Client: The target is a DUF1488 domain-containing protein from Noviherbaspirillum: MNQPVSTPRLSPEGVAFTVVVDYARHDCLITTQALCKLRAFDSNDPDADIMGIFKAFEANIHGIARRLAAAGVAGSPLVLRPETFTSPRTQ

The starting design is a nanobody: QVQLVETGGGLVQAGGSLRLSCVASGGTFRINKMGWFRQAPGKERDFVAGIFFFLGGPYYQDSVKGRFTISRDNAKNTVYLQMNSLKPEDTAVYYCKAVLDDDEDYTEEVDVWGRGTLVTVSS

In silico complex, binder last:
Amino acid sequence: MNQPVSTPRLSPEGVAFTVVVDYARHDCLITTQALCKLRAFDSNDPDADIMGIFKAFEANIHGIARRLAAAGVAGSPLVLRPETFTSPRTQ
Amino acid sequence: QVQLVETGGGLVQAGGSLRLSCVASGGTFRINKMGWFRQAPGKERDFVAGIFFFLGGPYYQDSVKGRFTISRDNAKNTVYLQMNSLKPEDTAVYYCKAVLDDDEDYTEEVDVWGRGTLVTVSS
């Protein structure tokens, strides 16, 4: 049985994980759709391993989640969706 | 529609440097990621470097790590490729690629390619 407090877990909706801000733990979920936006150009697998994408971007995903938690974004879990961090529209 | 324009290609001696630029323009769009591919004569088009415009940073083909640097300027919808310590095997047509998000449906993506810019590295 794994004991680590922050072990990420695959779920039907995406990947569940935790971050720590000011000694408080925050339950987080990054959706499958958001992770699919992070697929690298050199991936040839249309069914790319969602956990593999999460691990490749884990530091960045944690950073965004910590910033949102620190800013007081409500919700348990704190959900990271594609629209949460899309680029600004341009002309 | 959206167009990608590459600049900065040319002829350079081995060990030299070049900087490529790629500007996305035309209409309203959201950029997910941009990057560079290259095609040498008689070979398939291969990934070189990519960068996400929101989450994540640059990533590279192993053979260019430490020599090439990709960067972005979100305000200008531009990606750059700084190529240092160039070798004859870097000779290729370099293509810019962008993946754009559909504003109405975040699950849809559109691929756009530039026309390419030739880089020749002489020995």

How does it sit?

Consultant: The structures and effects I describe are computed predictions, assessed at the interface, and none is measured. Numbering runs sequentially along each chain, not by an antibody scheme.

The binder's K33, F37, F47, K97 and V99 gather around the target's F41. In CDR2, F52 and L55 cover a largely hydrophobic patch including the target's L38, F57, I64 and F85. CDR1 follows the target's tail from S87 to T90, while acidic CDR3 residues pair with the target's K37 and R89. This is our first incumbent, the best design so far.

Client: If the binder carried K to N at position 97 and Y to S at position 106, would binding get stronger?

Consultant: No, it is predicted to weaken greatly, with no reliable pose. In the incumbent, K97 lies against the target's F41, while Y106 rests on the target's E83 and T86 and hydrogen-bonds through its backbone to K37. Both replacements are shorter and may leave gaps, but their effects can't be separated.

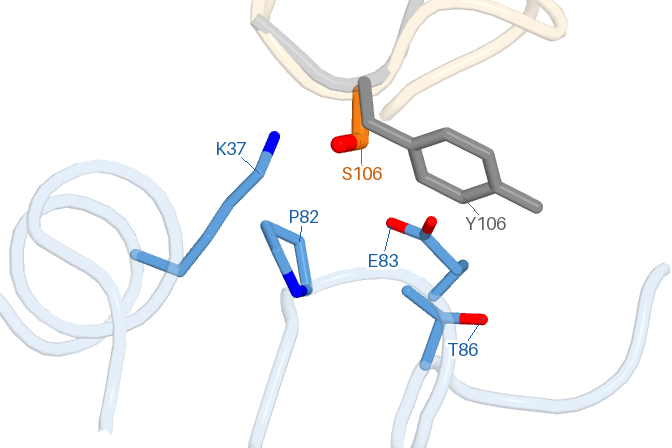
Y to S at position 106 near the target's K37, E83 and T86, with the old side chain gray, the new one orange and target residues blue. Here and below, any dashes link polar atoms that lie close in one sampled model; the text goes by what most predictions agree on, which may be fewer bonds.

Client: Will the target be bound less tightly after K to I at position 33?

Consultant: Yes, far less tightly, by prediction, and no dependable pose emerges. The binder's K33 hydrogen-bonds to the backbone of the target's R39 and packs against F41. Isoleucine keeps some hydrocarbon but lacks the reach and amino group that this bond probably needs.

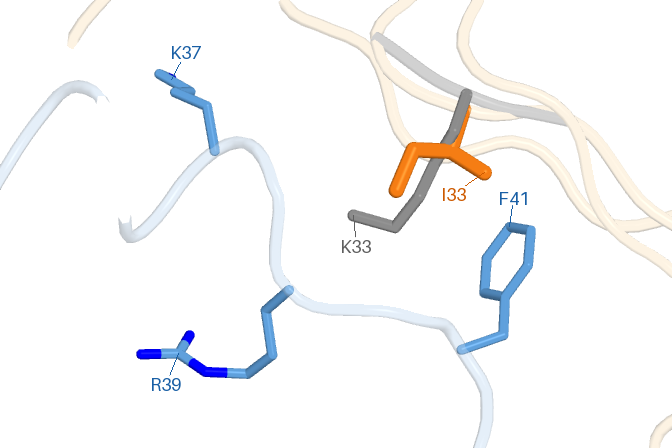
K to I at position 33 beside the target's R39 and F41.

Client: Is L to F at position 55 deleterious to binding?

Consultant: No, it is predicted to be neutral, so the incumbent stays. Leucine touches the target's L38, N60, I64 and F85, and phenylalanine adds F57 and I61. The patch seems to accept either hydrophobic side chain without rewarding the extra contact.

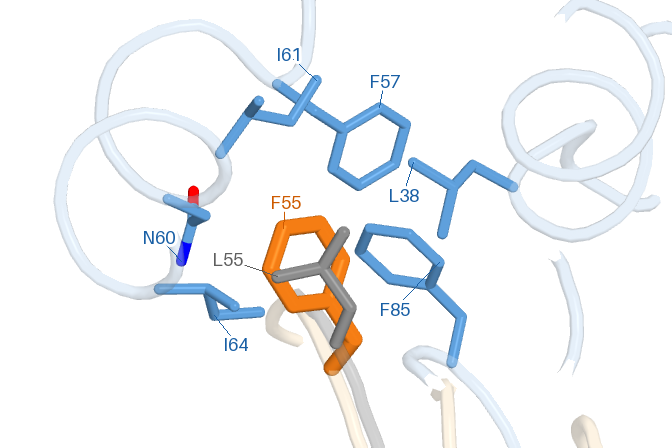
L to F at position 55 among the target's L38, F57, I61 and I64.

Client: Does that edit, together with V to L at position 99, weaken or strengthen binding?

Consultant: Neither; predicted binding is steady, and we keep neither edit. The binder's F55 makes the same wider contacts, and L99 leans on the target's F41 as valine does. Added bulk at 99 apparently buys nothing.

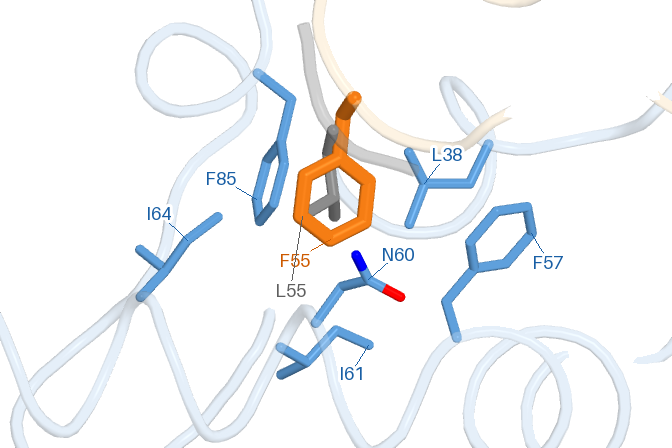
L to F at position 55 with the target's L38, F57, I64 and F85.

Client: Would K to I at position 33 with T to S at position 107 make binding stronger?

Consultant: No, the model makes it much weaker and finds no credible placement. The binder's T107 only grazes the target's Q33 and K37. The isoleucine edit alone has this result, so losing the lysine is explanation enough.

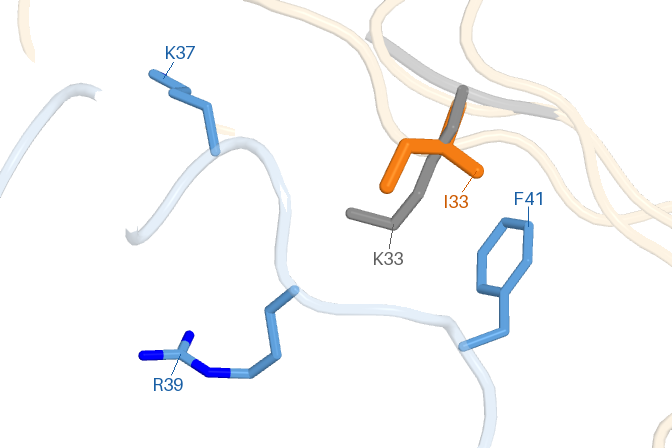
K to I at position 33 near the target's K37, R39 and F41.

Client: Will the target be held less tightly after R to S at position 30 and Y to H at position 106?

Consultant: No, more tightly in the prediction, and this design becomes the incumbent. The binder's R30 puts a positive charge near the target's R89. Serine removes it while still touching R89 and bonding to the backbone of the target's S87. H106 keeps tyrosine's contacts and adds the target's P82. Elsewhere, the binder's G27, L55 and Y59 pick up the target's T90, F57 and D42, respectively. Relief of charge repulsion is plausible, but neither edit can take the credit alone.

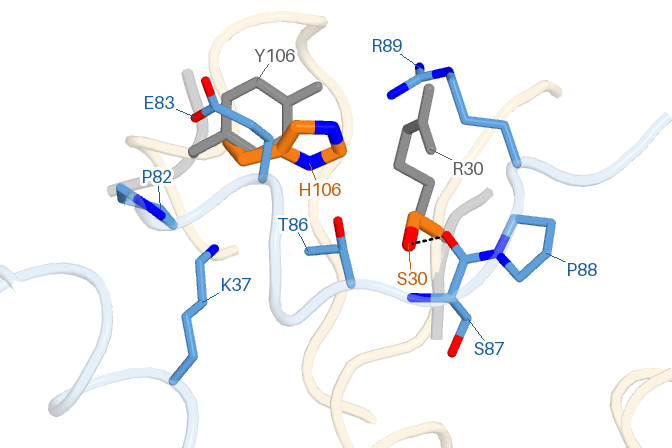
R to S at position 30 and Y to H at position 106, with the target's P82, T86, S87 and R89.

Client: Is F to L at position 52 deleterious?

Consultant: Yes, it is predicted to be, so phenylalanine stays. Its ring spans the target's L38, R39, A40 and F57, whereas leucine reaches only L38 and F57. The binder's Y59 also loses the target's D42. Leucine seems to fill this space less well.

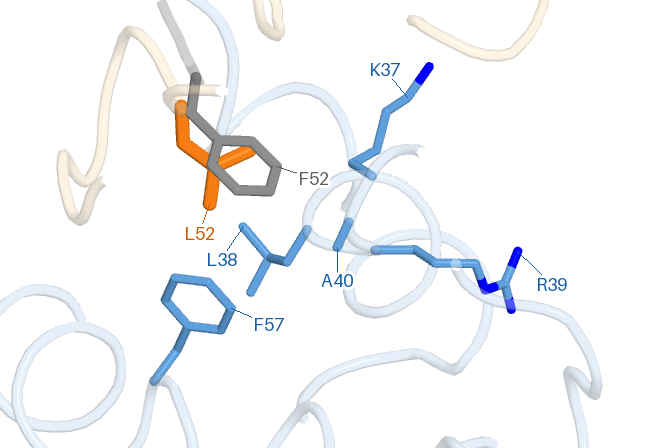
F to L at position 52 against the target's L38, R39, A40 and F57.

Client: Does K to Y at position 33 weaken or strengthen binding?

Consultant: It weakens predicted binding sharply, leaving the pose uncertain. Tyrosine can donate a hydrogen bond, but its rigid, uncharged ring probably cannot follow lysine's path past the target's F41 to the R39 backbone.

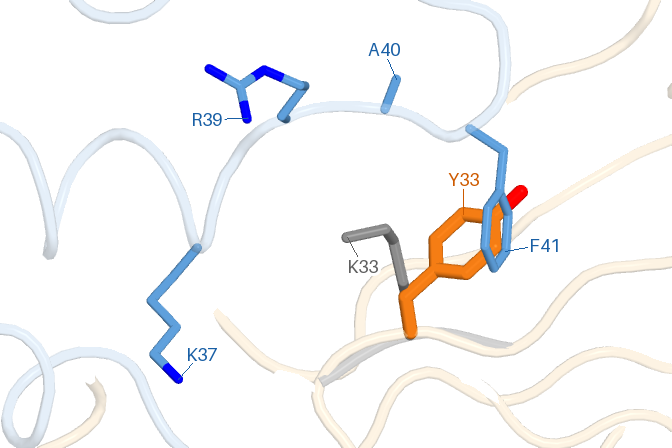
K to Y at position 33 beside the target's R39, A40 and F41.

Client: If the present incumbent carried K to I at position 33, would binding get stronger?

Consultant: No, it is expected to weaken severely, again without a trustworthy pose. The edits at 30 and 106 apparently don't make up for lysine's bond to the target's R39 backbone.

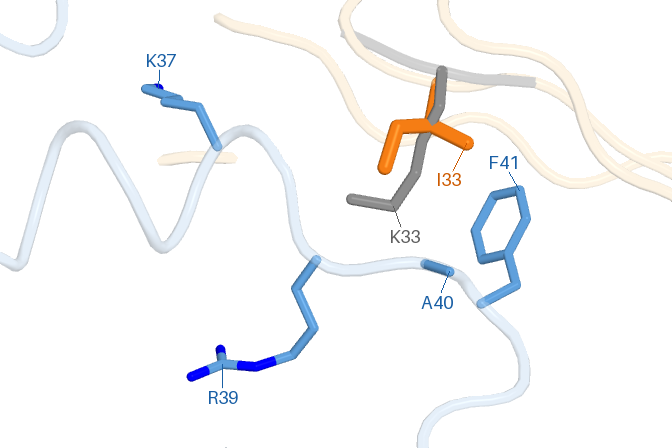
K to I at position 33 with the target's R39, A40 and F41.

Client: Will the target be bound less tightly after F to I at position 52?

Consultant: Yes, far less tightly in the model, which settles on no convincing pose. Like leucine, isoleucine lacks the flat ring that covers the target's L38 to A40 and F57. Its branch near the backbone may make the fit poorer still.

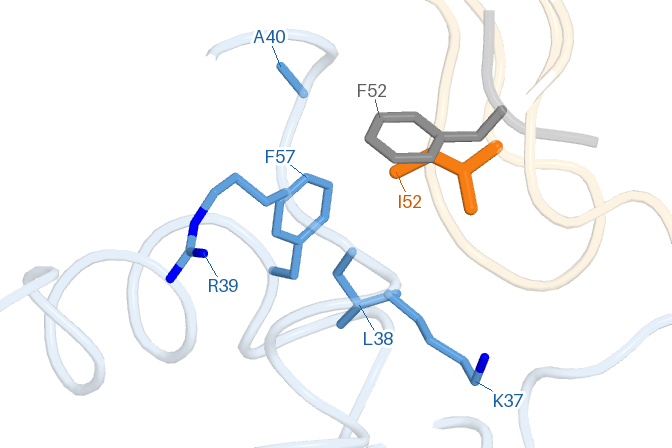
F to I at position 52 near the target's L38, A40 and F57.

Client: Is F to W at position 52 with Y to W at position 59 deleterious?

Consultant: Yes, the pair is predicted to be harmful. W52 keeps the target's L38 and F57 but loses R39 and A40. W59 still touches the target's F41, but gives up A40, D42 and tyrosine's hydrogen bond to the F41 backbone. The larger rings seem to fit less closely, though either could be responsible.

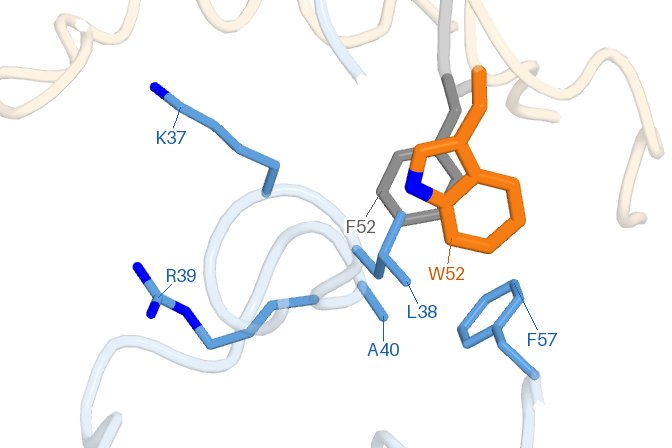
F to W at position 52 among the target's L38, R39, A40 and F57.

Client: Do K to I at position 33 and F to I at position 54 weaken or strengthen binding?

Consultant: They greatly weaken the computed binding, and the pose is unresolved. The incumbent's F54 rests on the target's F85 and T86, but the edit at 33 is so damaging alone that we learn little about 54.

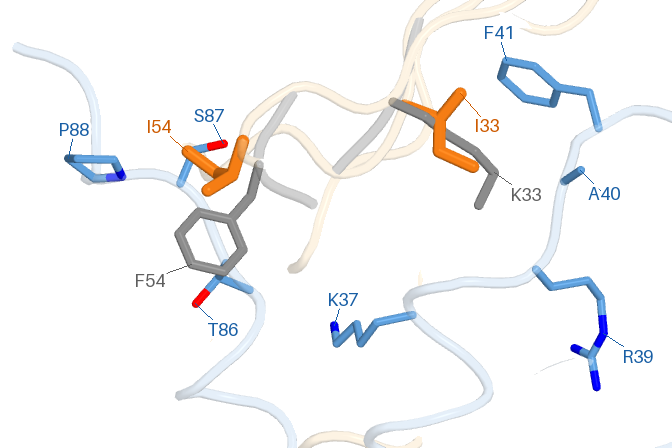
F to I at position 54 and K to I at position 33, with the target's R39, F41, T86 and S87.

Client: With K to R at position 33 and H to P at position 106, would binding get stronger?

Consultant: No, it is predicted to weaken. Arginine preserves the bond to the target's R39 backbone and the packing on F41, but brings its charge near R39's own. Proline retains the target's K37 and E83 while losing P82 and T86. Either cost might outweigh a new salt bridge from the binder's E109 to the target's R39.

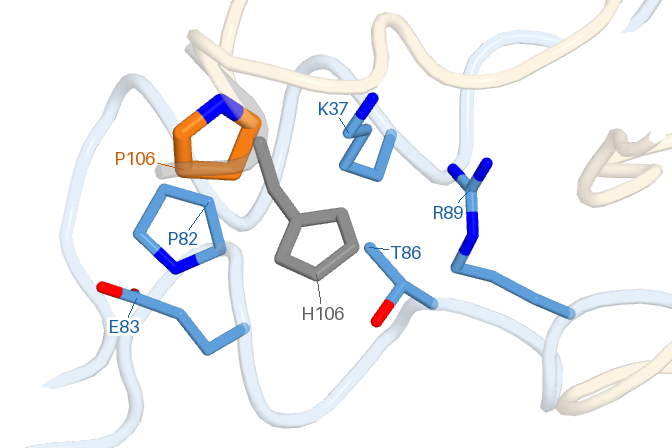
H to P at position 106 beside the target's K37, P82, E83 and T86.

Client: Will the target be held less tightly after G to D at position 50 and G to R at position 56?

Consultant: Yes, much less tightly by prediction, with no well-defined complex. The binder's G50 just brushes the target's F41, and G56 the target's F57. Charged side chains could crowd these rings or distort CDR2, but the contacts can't say which.

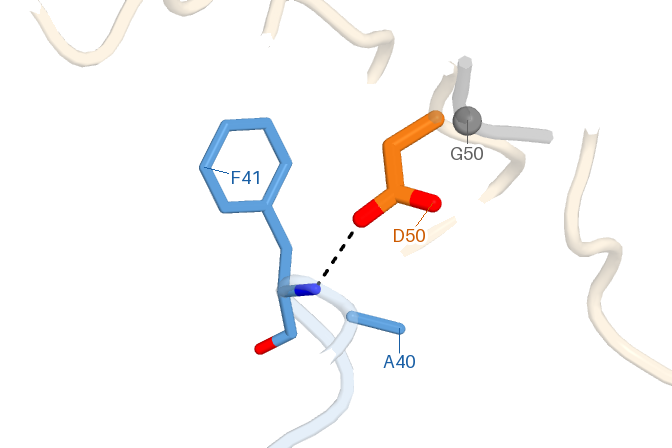
G to D at position 50 near the target's A40 and F41.

Client: Is G to S at position 57 deleterious?

Consultant: No, it is modelled as neutral, and the incumbent stands. The binder's glycine has no lasting contact, and serine only skims the target's F57. The binder's I31 gains a backbone-to-backbone bond with the target's S87, while L55 loses the target's L38 and I64 and Y59 loses D42. These changes may offset each other.

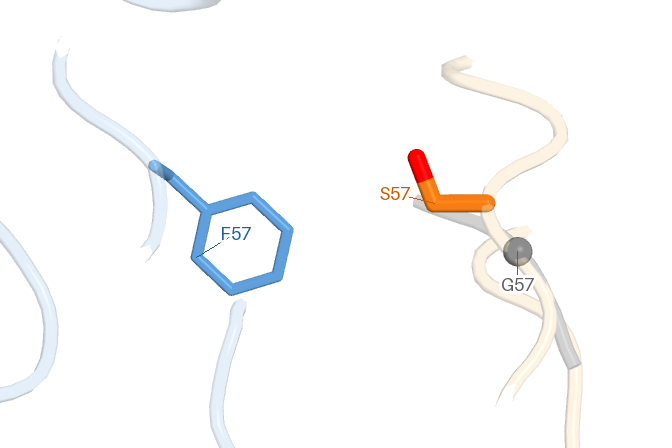
G to S at the binder's position 57, next to the target's F57.

Client: Do N to Y at position 32 and D to E at position 101 weaken or strengthen binding?

Consultant: They are predicted to weaken it. Tyrosine trades asparagine's hydrogen bond to the target's K37 backbone for packing on K37, P82 and T86. Glutamate keeps the charge but loses aspartate's salt bridge to the target's K37. Both losses suggest that polar groups need precise placement here, though I can't divide the blame.

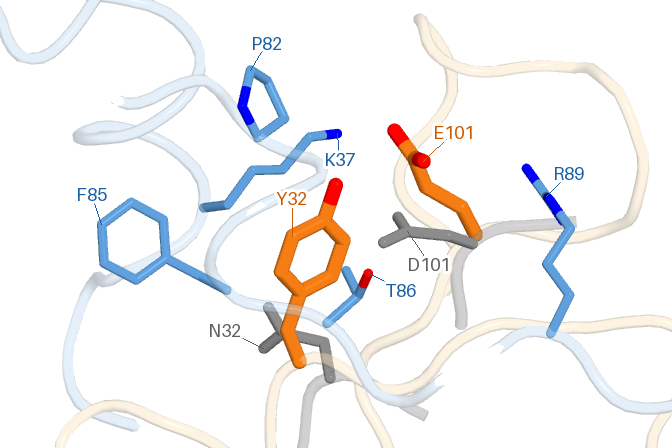
N to Y at position 32 and D to E at position 101, with the target's K37, P82 and T86.

Client: If the binder carried F to Y at position 52 and Y to F at position 59, would binding get stronger?

Consultant: No, it is expected to be far weaker, with no secure pose. One edit adds a hydroxyl by the target's hydrophobic L38 and F57. The other removes the hydroxyl that probably bonds to the target's F41 backbone. Either could be costly.

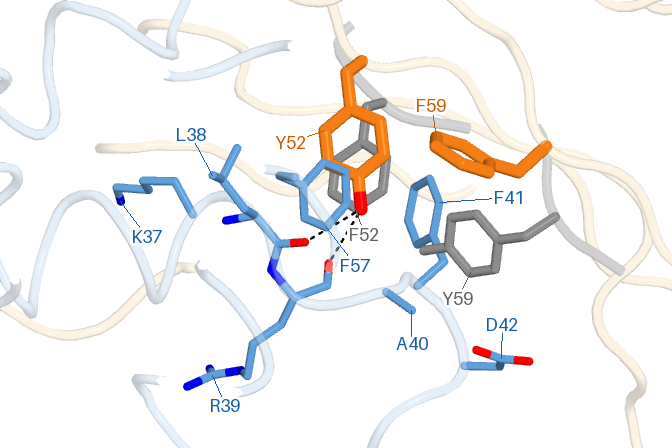
F to Y at position 52 and Y to F at position 59, with the target's L38, F41, D42 and F57.

Client: Will the target be bound less tightly after V to A at position 99?

Consultant: No, far more tightly in the prediction, making this the incumbent. Alanine still touches the target's F41, but the pose shifts. The binder's N32 now packs on the target's T86 and bonds to the S87 backbone, and K33 bonds to the target's L38 backbone. The binder's G27, T28 and F29 give up contacts with the target's R89 and T90. Since leucine brings no gain here, I infer that a smaller side chain lets the binder settle differently around F41.

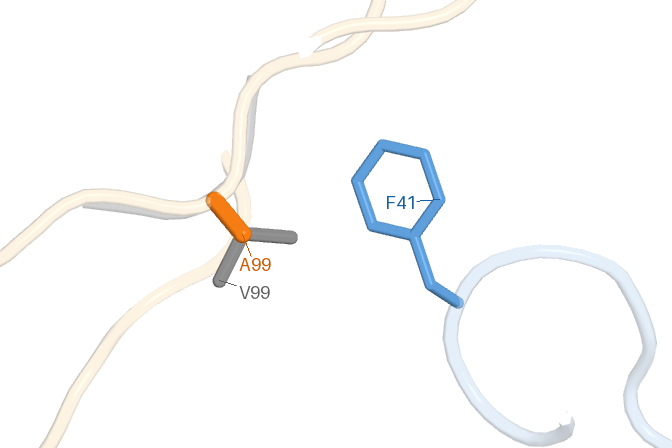
V to A at position 99 beside the target's F41, with the old binder laid onto the new pose.

Client: Is N to R at position 32 deleterious?

Consultant: Yes, strongly so by prediction, and asparagine stays. Arginine reaches the target's P82 and F85 but gives up T86 and the S87 hydrogen bond, and places a positive charge near K37. The binder's E109 also loses its salt bridge to that lysine. Renewed contacts with the target's tail apparently don't compensate.

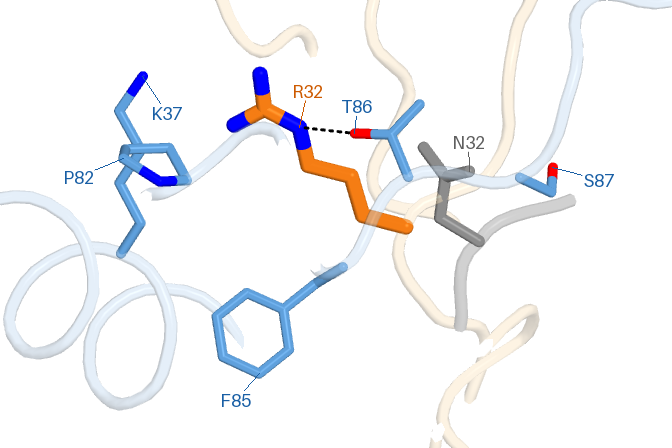
N to R at position 32 among the target's K37, P82, T86 and S87.

Client: Which design is best overall, and what does this target want?

Consultant: The best carries R to S at position 30, V to A at position 99 and Y to H at position 106. It has a confidently modelled interface and is predicted to bind far better than the start: QVQLVETGGGLVQAGGSLRLSCVASGGTFSINKMGWFRQAPGKERDFVAGIFFFLGGPYYQDSVKGRFTISRDNAKNTVYLQMNSLKPEDTAVYYCKAALDDDEDHTEEVDVWGRGTLVTVSS

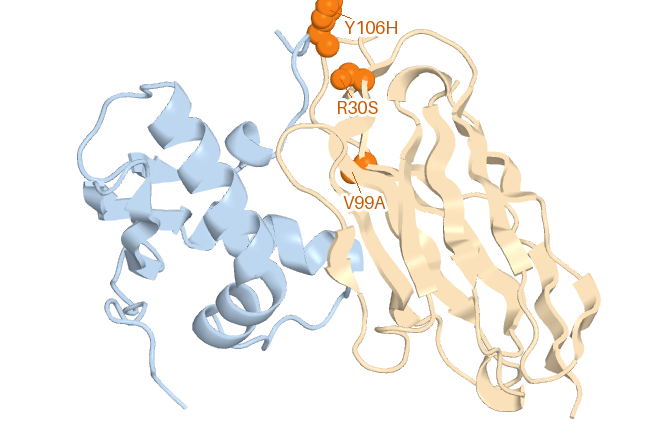
The whole final complex, with the target pale blue, the binder pale orange and side chains that differ from the start as orange spheres.

Consultant: The predictions favor surrounding the target's F41 with the binder's F37, K33 and K97, plus a small alanine at 99. In the final pose, K33 also bonds to the target's L38 backbone and forms a salt bridge with D42, which the binder's Y59 hydrogen-bonds to as well. The target's patch around L38, F57 and I64 suits phenylalanine at binder position 52 and a hydrophobic residue at 55.

Compact polar residues, the binder's S30 and N32, suit the backbone of the target's tail, and the acidic D103 and E109 meet the target's R89 and K37. Histidine at 106 is supported only together with serine at 30.

The predictions argue against isoleucine or tyrosine at 33, aliphatic replacements at 52, bulky residues at 32, charging both glycines at 50 and 56, and positive charge close to the target's K37, R39 or R89.